# A Minibinder Against a Streptomyces DUF6461 Protein

The starting design was a 72-residue, four-helix minibinder that lay against a DUF6461 domain-containing protein from Streptomyces. Every structure and outcome here was computed, and none came from measurement.

Target sequence: MTYMKGRTPCEFLARLGVTRYPDQEGLRGLSLTRWTDPLDIEDHWQFIGATQVLGRDGPWSLAVELNGWIGDSSKYMEPVPTATRALSHYQNASGRTSFNWWTDSELRTTFEWPRKRRGSTPGDLVEVMQRVGFDLSLQGQEVGQPGRLALAEELSGVRVTAELLANSSYACWPW

Starting binder: SKELKNFLNDIVFIMAQFIPDPKIRKELIDFADKLVEEIGIFTEKDVEKALKKKLRELGLEDLIPFVEVSNN

Modelled complex:
Amino acid sequence: MTYMKGRTPCEFLARLGVTRYPDQEGLRGLSLTRWTDPLDIEDHWQFIGATQVLGRDGPWSLAVELNGWIGDSSKYMEPVPTATRALSHYQNASGRTSFNWWTDSELRTTFEWPRKRRGSTPGDLVEVMQRVGFDLSLQGQEVGQPGRLALAEELSGVRVTAELLANSSYACWPW
Amino acid sequence: SKELKNFLNDIVFIMAQFIPDPKIRKELIDFADKLVEEIGIFTEKDVEKALKKKLRELGLEDLIPFVEVSNN
């Protein structure tokens, strides 16, 4: 999932440079669209949907990818969060996770393993990570994606729930 | 139906992100895989009912919105 401060879903997706697609209702609508669109010669294609959510400091855009990693790629994300903040967190099928924190198109903090932080200011999130329950010791148990959801909520004020994801209206783009 | 099978595969991937316990996560994934294998003999209401029951058994009631199929 990718969270962007202050941009509309359409503005966010347009900055990724992808083709606009009709809005879809709920995760089921987004899923049906990704499996029925004949635009690609592959069995399926990556699909990203975005919806507006309310954060602590005003509106954010929340993007969901049903089998994609666009928001985890600096190649696609670097031009996107100009003059604002963004964050993303992803988990693959093997349970491997990532978290990315952006300010003004600068990747400030990024980590796969919470103890092995990278970016221009890799220490900036340490206090908030500990506050939401990350154990940064060498013996610390990995908190997984639920810990990254909590970190994202603390940084944005956006609480992602099943009700939110299932029932939102999505602006969506084939990739 | 193929549509329901595809949707179930998509939502299991998303639901797994909310489950910290690897044993509970694996149990849900295994249950969903069994449902997908037998999907042709179930209605959408049957699949929804079975998934809701399983989520409640696992203590995952807050994930129920993911498996609700609109039929209204």
């Amino acid at each position: 999932m990718t969270y962007m401060k202050g941009r509309t879903p359409c503005e966010f997706l347009a900055r990724l440079g992808v083709t606009r697609y009709p809005d879809q209702e709920g995760l089921r609508g987004l899923s049906l669209t990704r499996w029925t669109d004949p635009l690609d010669i592959e069995d399926h294609w990556q699909f990203i949907g975005a919806t507006q959510v309310l954060g602590r400091d005003g509106p954010w855009s929340l993007a969901v990818e049903l089998n994609g990693w666009i928001g985890d790629s600096s190649k696609y994300m670097e031009p996107v969060p100009t003059a604002t903040r963004a964050l993303s967190h992803y988990q693959n099928a093997s349970g491997r996770t990532s978290f990315n924190w952006w300010t003004d198109s600068e990747l400030r903090t990024t980590f796969e393993w919470p103890r092995k932080r990278r970016g221009s200011t890799p220490g900036d999130l340490v206090e908030v990570m500990q506050r939401v329950g990350f154990d940064l010791s060498l013996q610390g148990q990995e908190v997984g994606q639920p810990g990254r959801l909590a970190l994202a909520e603390e940084l944005s004020g956006v609480r992602v729930t099943a009700e939110l994801l299932a029932n939102s209206s999505y602006a969506c783009w084939p990739w | 139906s193929k549509e329901l099978k595809n949707f179930l595969n998509d939502i299991v991937f998303i639901m797994a992100q909310f489950i910290p316990d690897p044993k509970i996560r694996k149990e849900l994934i295994d249950f969903a895989d069994k449902l997908v294998e037998e999907i042709g003999i179930f209605t959408e209401k049957d699949v929804e009912k079975a998934l809701k029951k399983k989520l409640r058994e696992l203590g995952l009631e807050d994930l129920i919105p993911f498996v609700e199929v609109s039929n209204n």

Binder helix 1 supplied most of the interface, running from target Leu32 and Trp35, past Leu27, to Leu149 and Leu165. Helix 4 rested against the target helix carrying Ala162, and Glu44 of binder helix 3 formed a salt bridge with target Arg28.

## Helix 4 and the end of helix 1

The first variant was Pro65Leu/Val69Leu. Binder Pro65, in helix 4, had touched target Ala162 and Glu163, while Val69, in the following loop, met target Arg28. The binder with both mutations was predicted to underperform the starting design. Its Leu65 found no lasting partner, and its Leu69 lay against target Glu163 instead. The larger side chains may have fitted poorly, though their effects could not be separated.

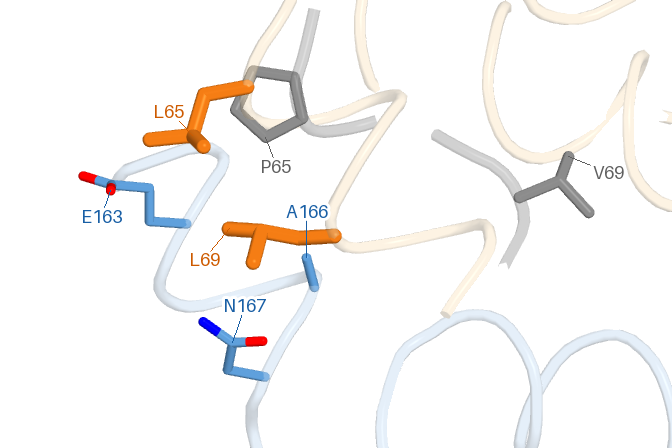
Pro65Leu/Val69Leu is shown with the old binder laid onto the new pose, old side chains in gray, new ones in orange, and target Glu163, Ala166 and Asn167 in blue. These views use one predicted model apiece and draw its polar contacts as dashes; the text counts only contacts that most of the models share.

Phe18Glu replaced a helix 1 ring that had rested on target Leu149 and Leu165. Taken on its own, it appeared to strongly disfavor predicted binding. The binder could no longer be placed reliably, probably because burying a charge among leucines is costly.

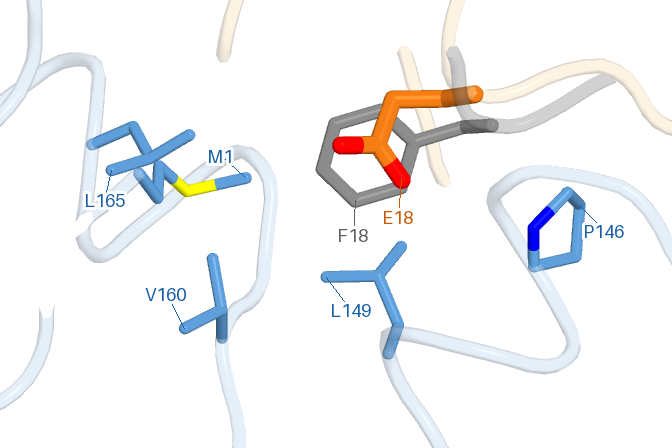
Phe18Glu is laid onto the earlier pose, near target Met1, Leu149, Val160 and Leu165.

Met15Ile/Phe66Leu changed a helix 1 residue without a stable target contact and a helix 4 ring touching target Leu27, Ala162 and Leu165. The pair yielded a looser binder in the prediction. The new leucine kept the latter two contacts but missed target Leu27, suggesting insufficient reach, although Met15Ile may also have contributed.

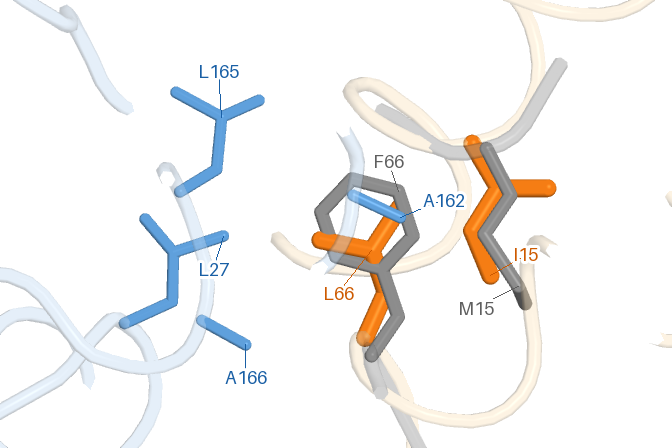
Met15Ile/Phe66Leu is shown with target Leu27, Ala162, Leu165 and Ala166.

Asn6Phe/Pro20Tyr altered both ends of helix 1, where binder Asn6 had touched target Trp35 and the loop residue Pro20 had touched target Pro146. This binder was predicted to roughly match the best design so far, and the mutations were not kept. The phenylalanine stayed on Trp35, while the tyrosine added contacts with target Glu142 and Val143, including a hydrogen bond to the Glu142 backbone. Such peripheral contacts perhaps only offset the cost of displacing water.

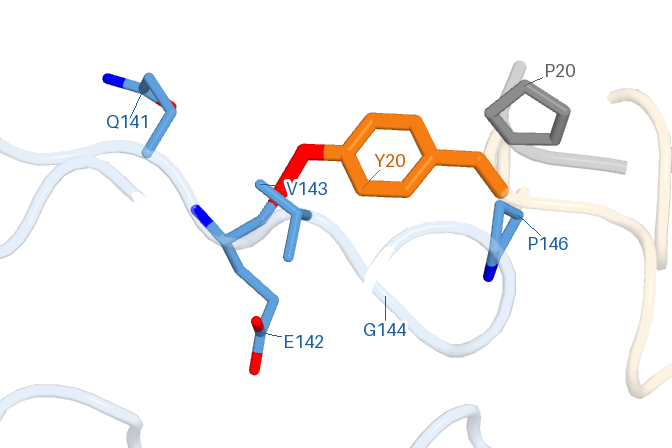
Pro20Tyr is shown beside target Glu142, Val143 and Pro146.

Phe18Ile put a smaller hydrophobic residue at the position facing target Leu149 and Leu165. By itself, it appeared to disfavor modelled binding. The isoleucine retained Leu149 but lost Leu165. It probably suited the nonpolar surface better than glutamate had, while covering less of it than phenylalanine.

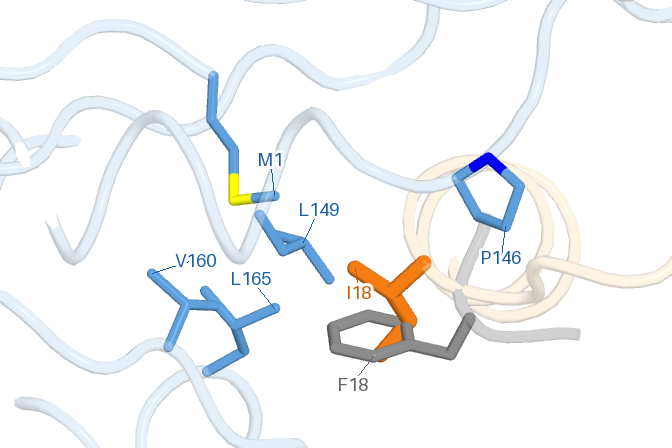
Phe18Ile is shown among target Met1, Pro146, Leu149, Val160 and Leu165.

## Around the target helix carrying Ser31

Glu3Asp/Asp10Ser shortened two helix 1 side chains. Binder Glu3 had touched target Leu32, while Asp10 had hydrogen-bonded to target Ser31 and Trp35 and formed a salt bridge with Arg34. Together, the mutations were computed to yield a far looser binder. No dependable pose emerged. Loss of the aspartate's polar network was a plausible cause, but neither mutation was tested alone.

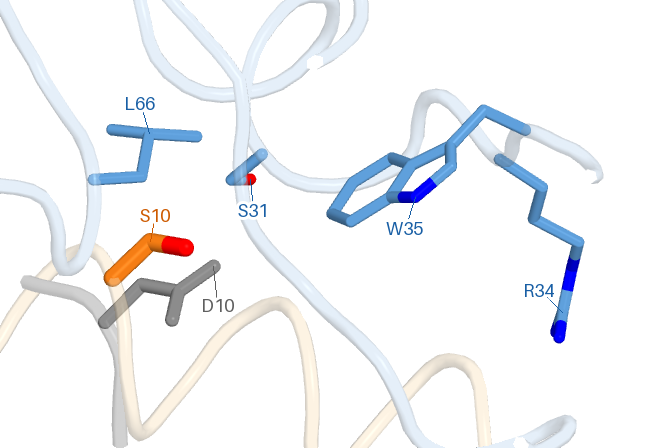
Asp10Ser is shown with target Ser31, Arg34, Trp35 and Leu66.

Phe7Lys replaced the helix 1 ring lying against target Arg28. The binder carrying it was predicted to fall far short of the best design so far. Its placement became uncertain, possibly because lysine brought a positive charge close to the arginine.

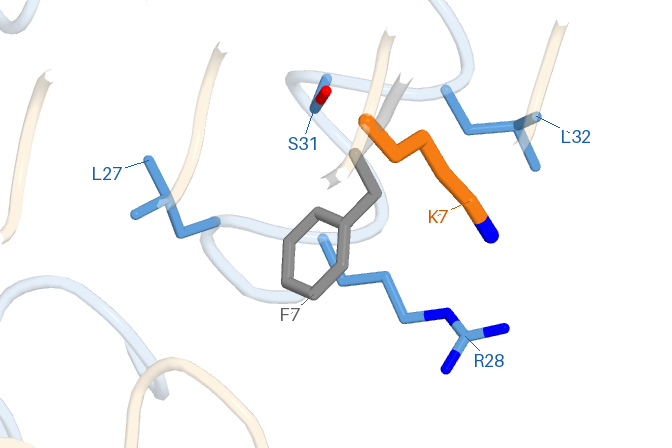
Phe7Lys is shown with target Leu27, Arg28, Ser31 and Leu32.

Phe7Val exchanged that same ring on target Arg28 for a small, branched side chain. Taken alone, it appeared to favor predicted binding, and it was carried forward. The valine settled against target Ser31 and Leu32, while binder Ile11 gained target Leu27 and binder Ile14 gained target Leu66. A compact, uncharged residue probably let the whole helix seat more closely.

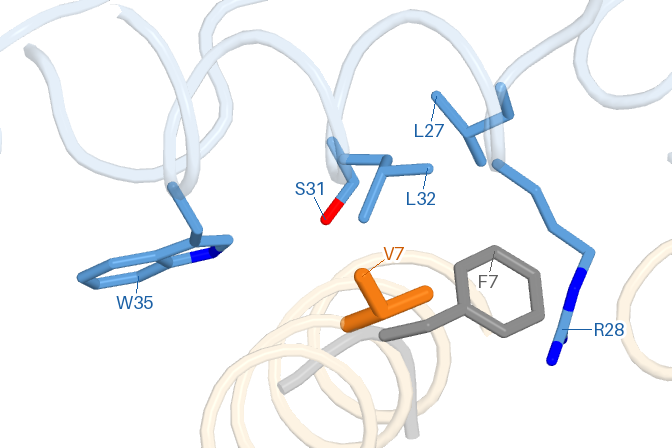
Phe7Val is shown with target Leu27, Arg28, Ser31, Leu32 and Trp35.

On this background, Asp10Leu/Phe66Leu removed the carboxylate bonded to target Ser31, Arg34 and Trp35, along with the ring on target Leu27, Ala162 and Leu165. The result was a much looser binder in the prediction. It had no reliable pose. A leucine side chain cannot make the aspartate's polar bonds, which likely added to any cost of losing the ring.

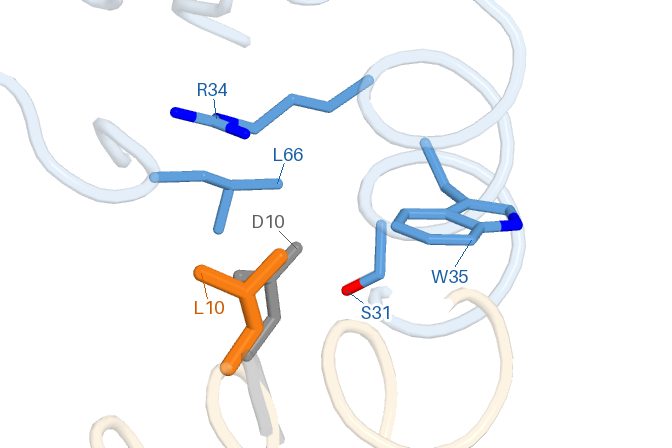
Asp10Leu is shown with target Ser31, Arg34, Trp35 and Leu66.

## Target Ala162, Leu27 and the Gln91 strand

Pro65Phe enlarged the helix 4 residue touching target Ala162 and Glu163. This binder was expected to underperform the best design so far. The phenylalanine held only Glu163. As with leucine earlier, a bulkier residue seemed unable to reproduce proline's close fit.

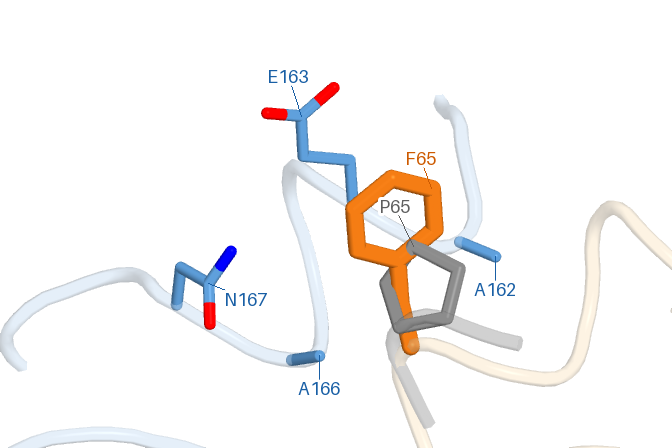
Pro65Phe is shown with target Ala162, Glu163, Ala166 and Asn167.

Ile11Glu placed a charge where helix 1 had touched target Leu27. On its own, it appeared to disfavor computed binding. The glutamate formed a salt bridge with target Arg28 but gave up Leu27. The new ion pair apparently did not repay the lost hydrophobic packing.

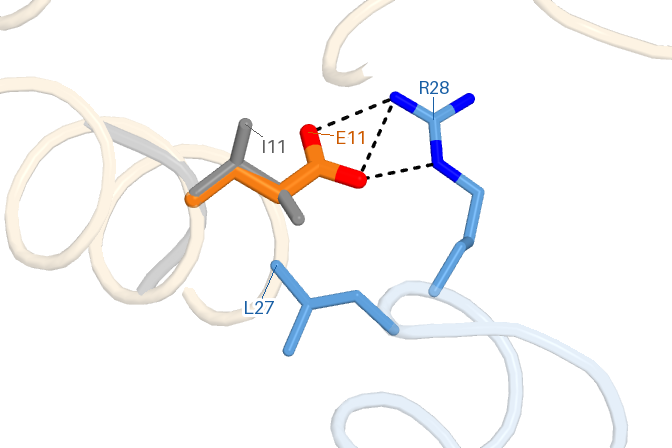
Ile11Glu is shown beside target Leu27 and Arg28.

Ala16Val/Ile29Val changed residues in helices 1 and 2, respectively, neither of which had touched the target consistently. The pair yielded a tighter predicted binder and joined Phe7Val in the best design so far. Binder Val16 lay against target Asn92 and Ala93 and made a backbone hydrogen bond to target Gln91, while binder Val29 only grazed Ala93. Binder Gln17 let go of target Gln145. A better fit along the target strand may explain the gain, but the credit belonged to the pair.

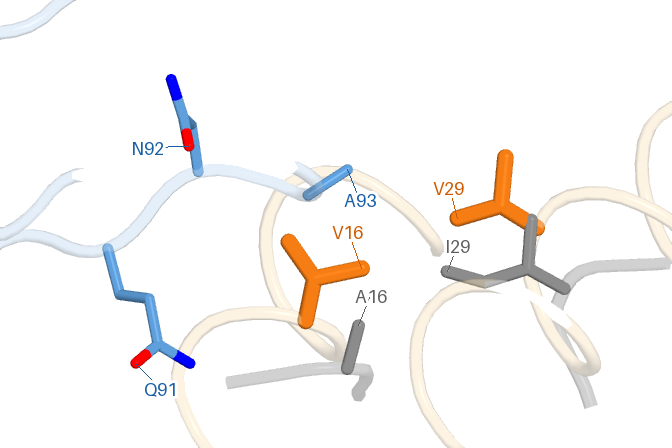
Ala16Val/Ile29Val is shown with target Gln91, Asn92 and Ala93.

## The hydrophobic surface around target Leu165

Phe66Leu next came alone, replacing the ring on target Leu27, Ala162 and Leu165. The resulting binder was predicted to trail the best design so far. The leucine touched target Ala162 and Ala166 but neither of those leucines, supporting the idea that the ring was needed to span the two target helices.

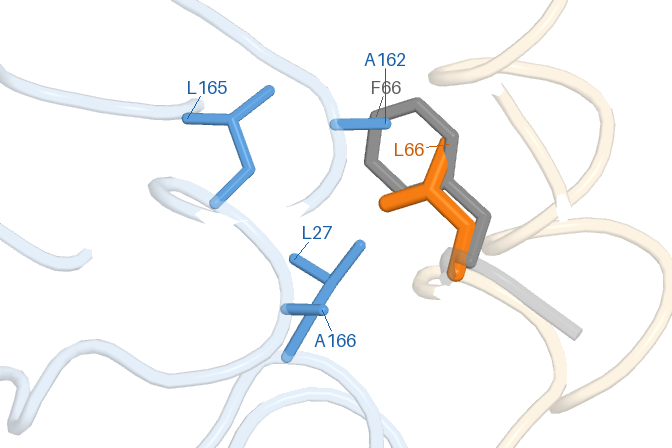
Phe66Leu is shown with target Leu27, Ala162, Leu165 and Ala166.

Leu63Ile moved the branch point of a helix 4 side chain that had only brushed target Ala162. Taken on its own, it appeared to sharply disfavor predicted binding. The isoleucine met Ala162 more fully, but binder Val16 lost its hydrogen bond to target Gln91, and binder Phe13 left target Leu66 and Asn67. The local contact did not explain so large a loss; altered packing within the binder may have shifted helix 1.

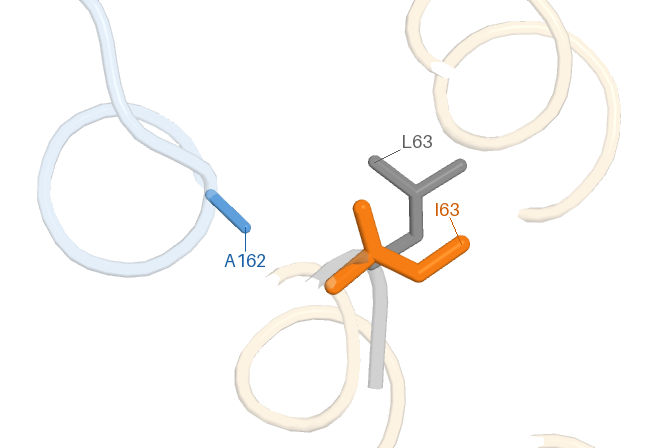
Leu63Ile is shown beside target Ala162.

Ile11Ser/Phe66Met changed two residues that had shared target Leu27, with Phe66 also covering target Ala162 and Leu165. These mutations gave a looser modelled binder. The serine made no persistent contact, and the methionine reached Leu27 and Ala162 but not Leu165. Either loss of nonpolar packing could have been responsible.

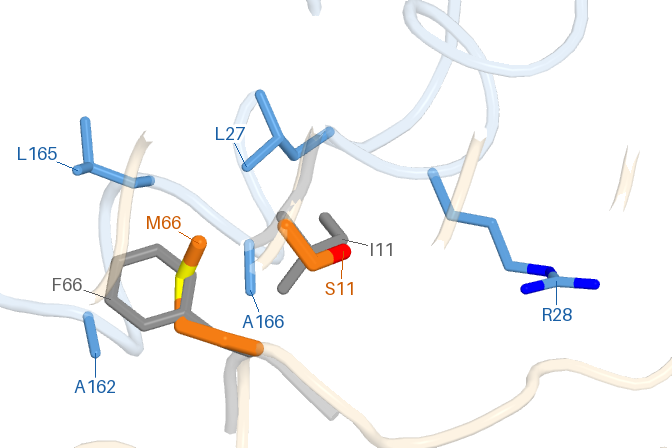
Ile11Ser/Phe66Met is shown with target Leu27, Arg28, Ala162 and Leu165.

Phe18Tyr/Ile19Val altered the end of helix 1 and the adjoining loop. Binder Phe18 had by now nestled among target Met1, Leu149, Val160 and Leu165, and the backbone of Ile19 had hydrogen-bonded to target Gln91. This binder was predicted to fall far below the best design so far. The tyrosine kept only the two leucines, and binder positions 16 and 19 both lost their bonds to Gln91. The added hydroxyl may have suited the pocket poorly, or the valine may have disturbed the loop.

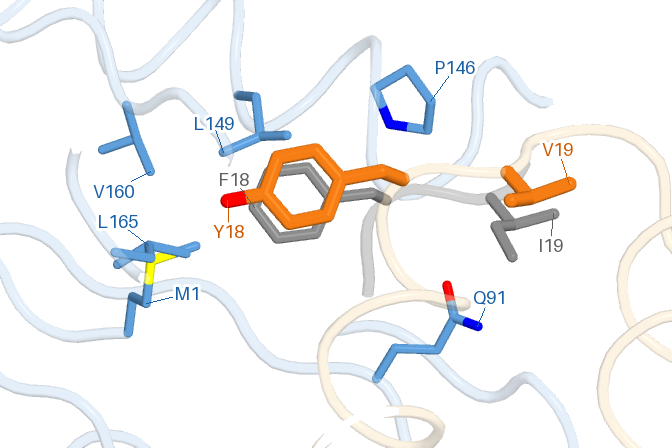
Phe18Tyr/Ile19Val is shown with target Met1, Gln91, Leu149, Val160 and Leu165.

## The interface as a whole

The best design overall carried Phe7Val/Ala16Val/Ile29Val. It was predicted to bind far better than the starting design, and its interface was modelled with confidence.

Final binder: SKELKNVLNDIVFIMVQFIPDPKIRKELVDFADKLVEEIGIFTEKDVEKALKKKLRELGLEDLIPFVEVSNN

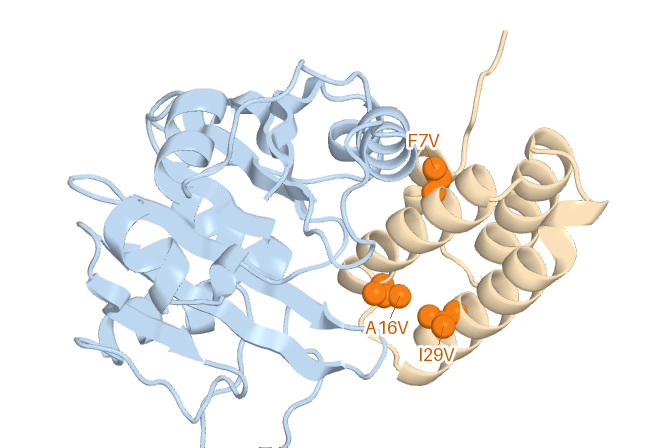
The final complex is shown with the target in pale blue, the binder in pale orange, and the Phe7Val/Ala16Val/Ile29Val side chains as orange spheres.

The predictions favored phenylalanine at binder positions 18 and 66, covering the hydrophobic surface around target Leu165, with isoleucine at 11 against target Leu27. They preferred compact side chains where the binder approached closely: valine at 7, proline at 65 and, tested only together, valines at 16 and 29. The favored polar contacts ran from binder Asp10 to target Ser31 and Trp35, and from the binder backbone at 16 and 19 to target Gln91. The salt bridge from binder Glu44 to target Arg28 persisted but was never tested.

The predictions argued against lysine at binder position 7, glutamate at 11 or 18, nonaromatic replacements at 18 or 66, bulk at 65 and isoleucine at 63. They also strongly disfavored the pairs that removed Asp10 or changed positions 18 and 19 together.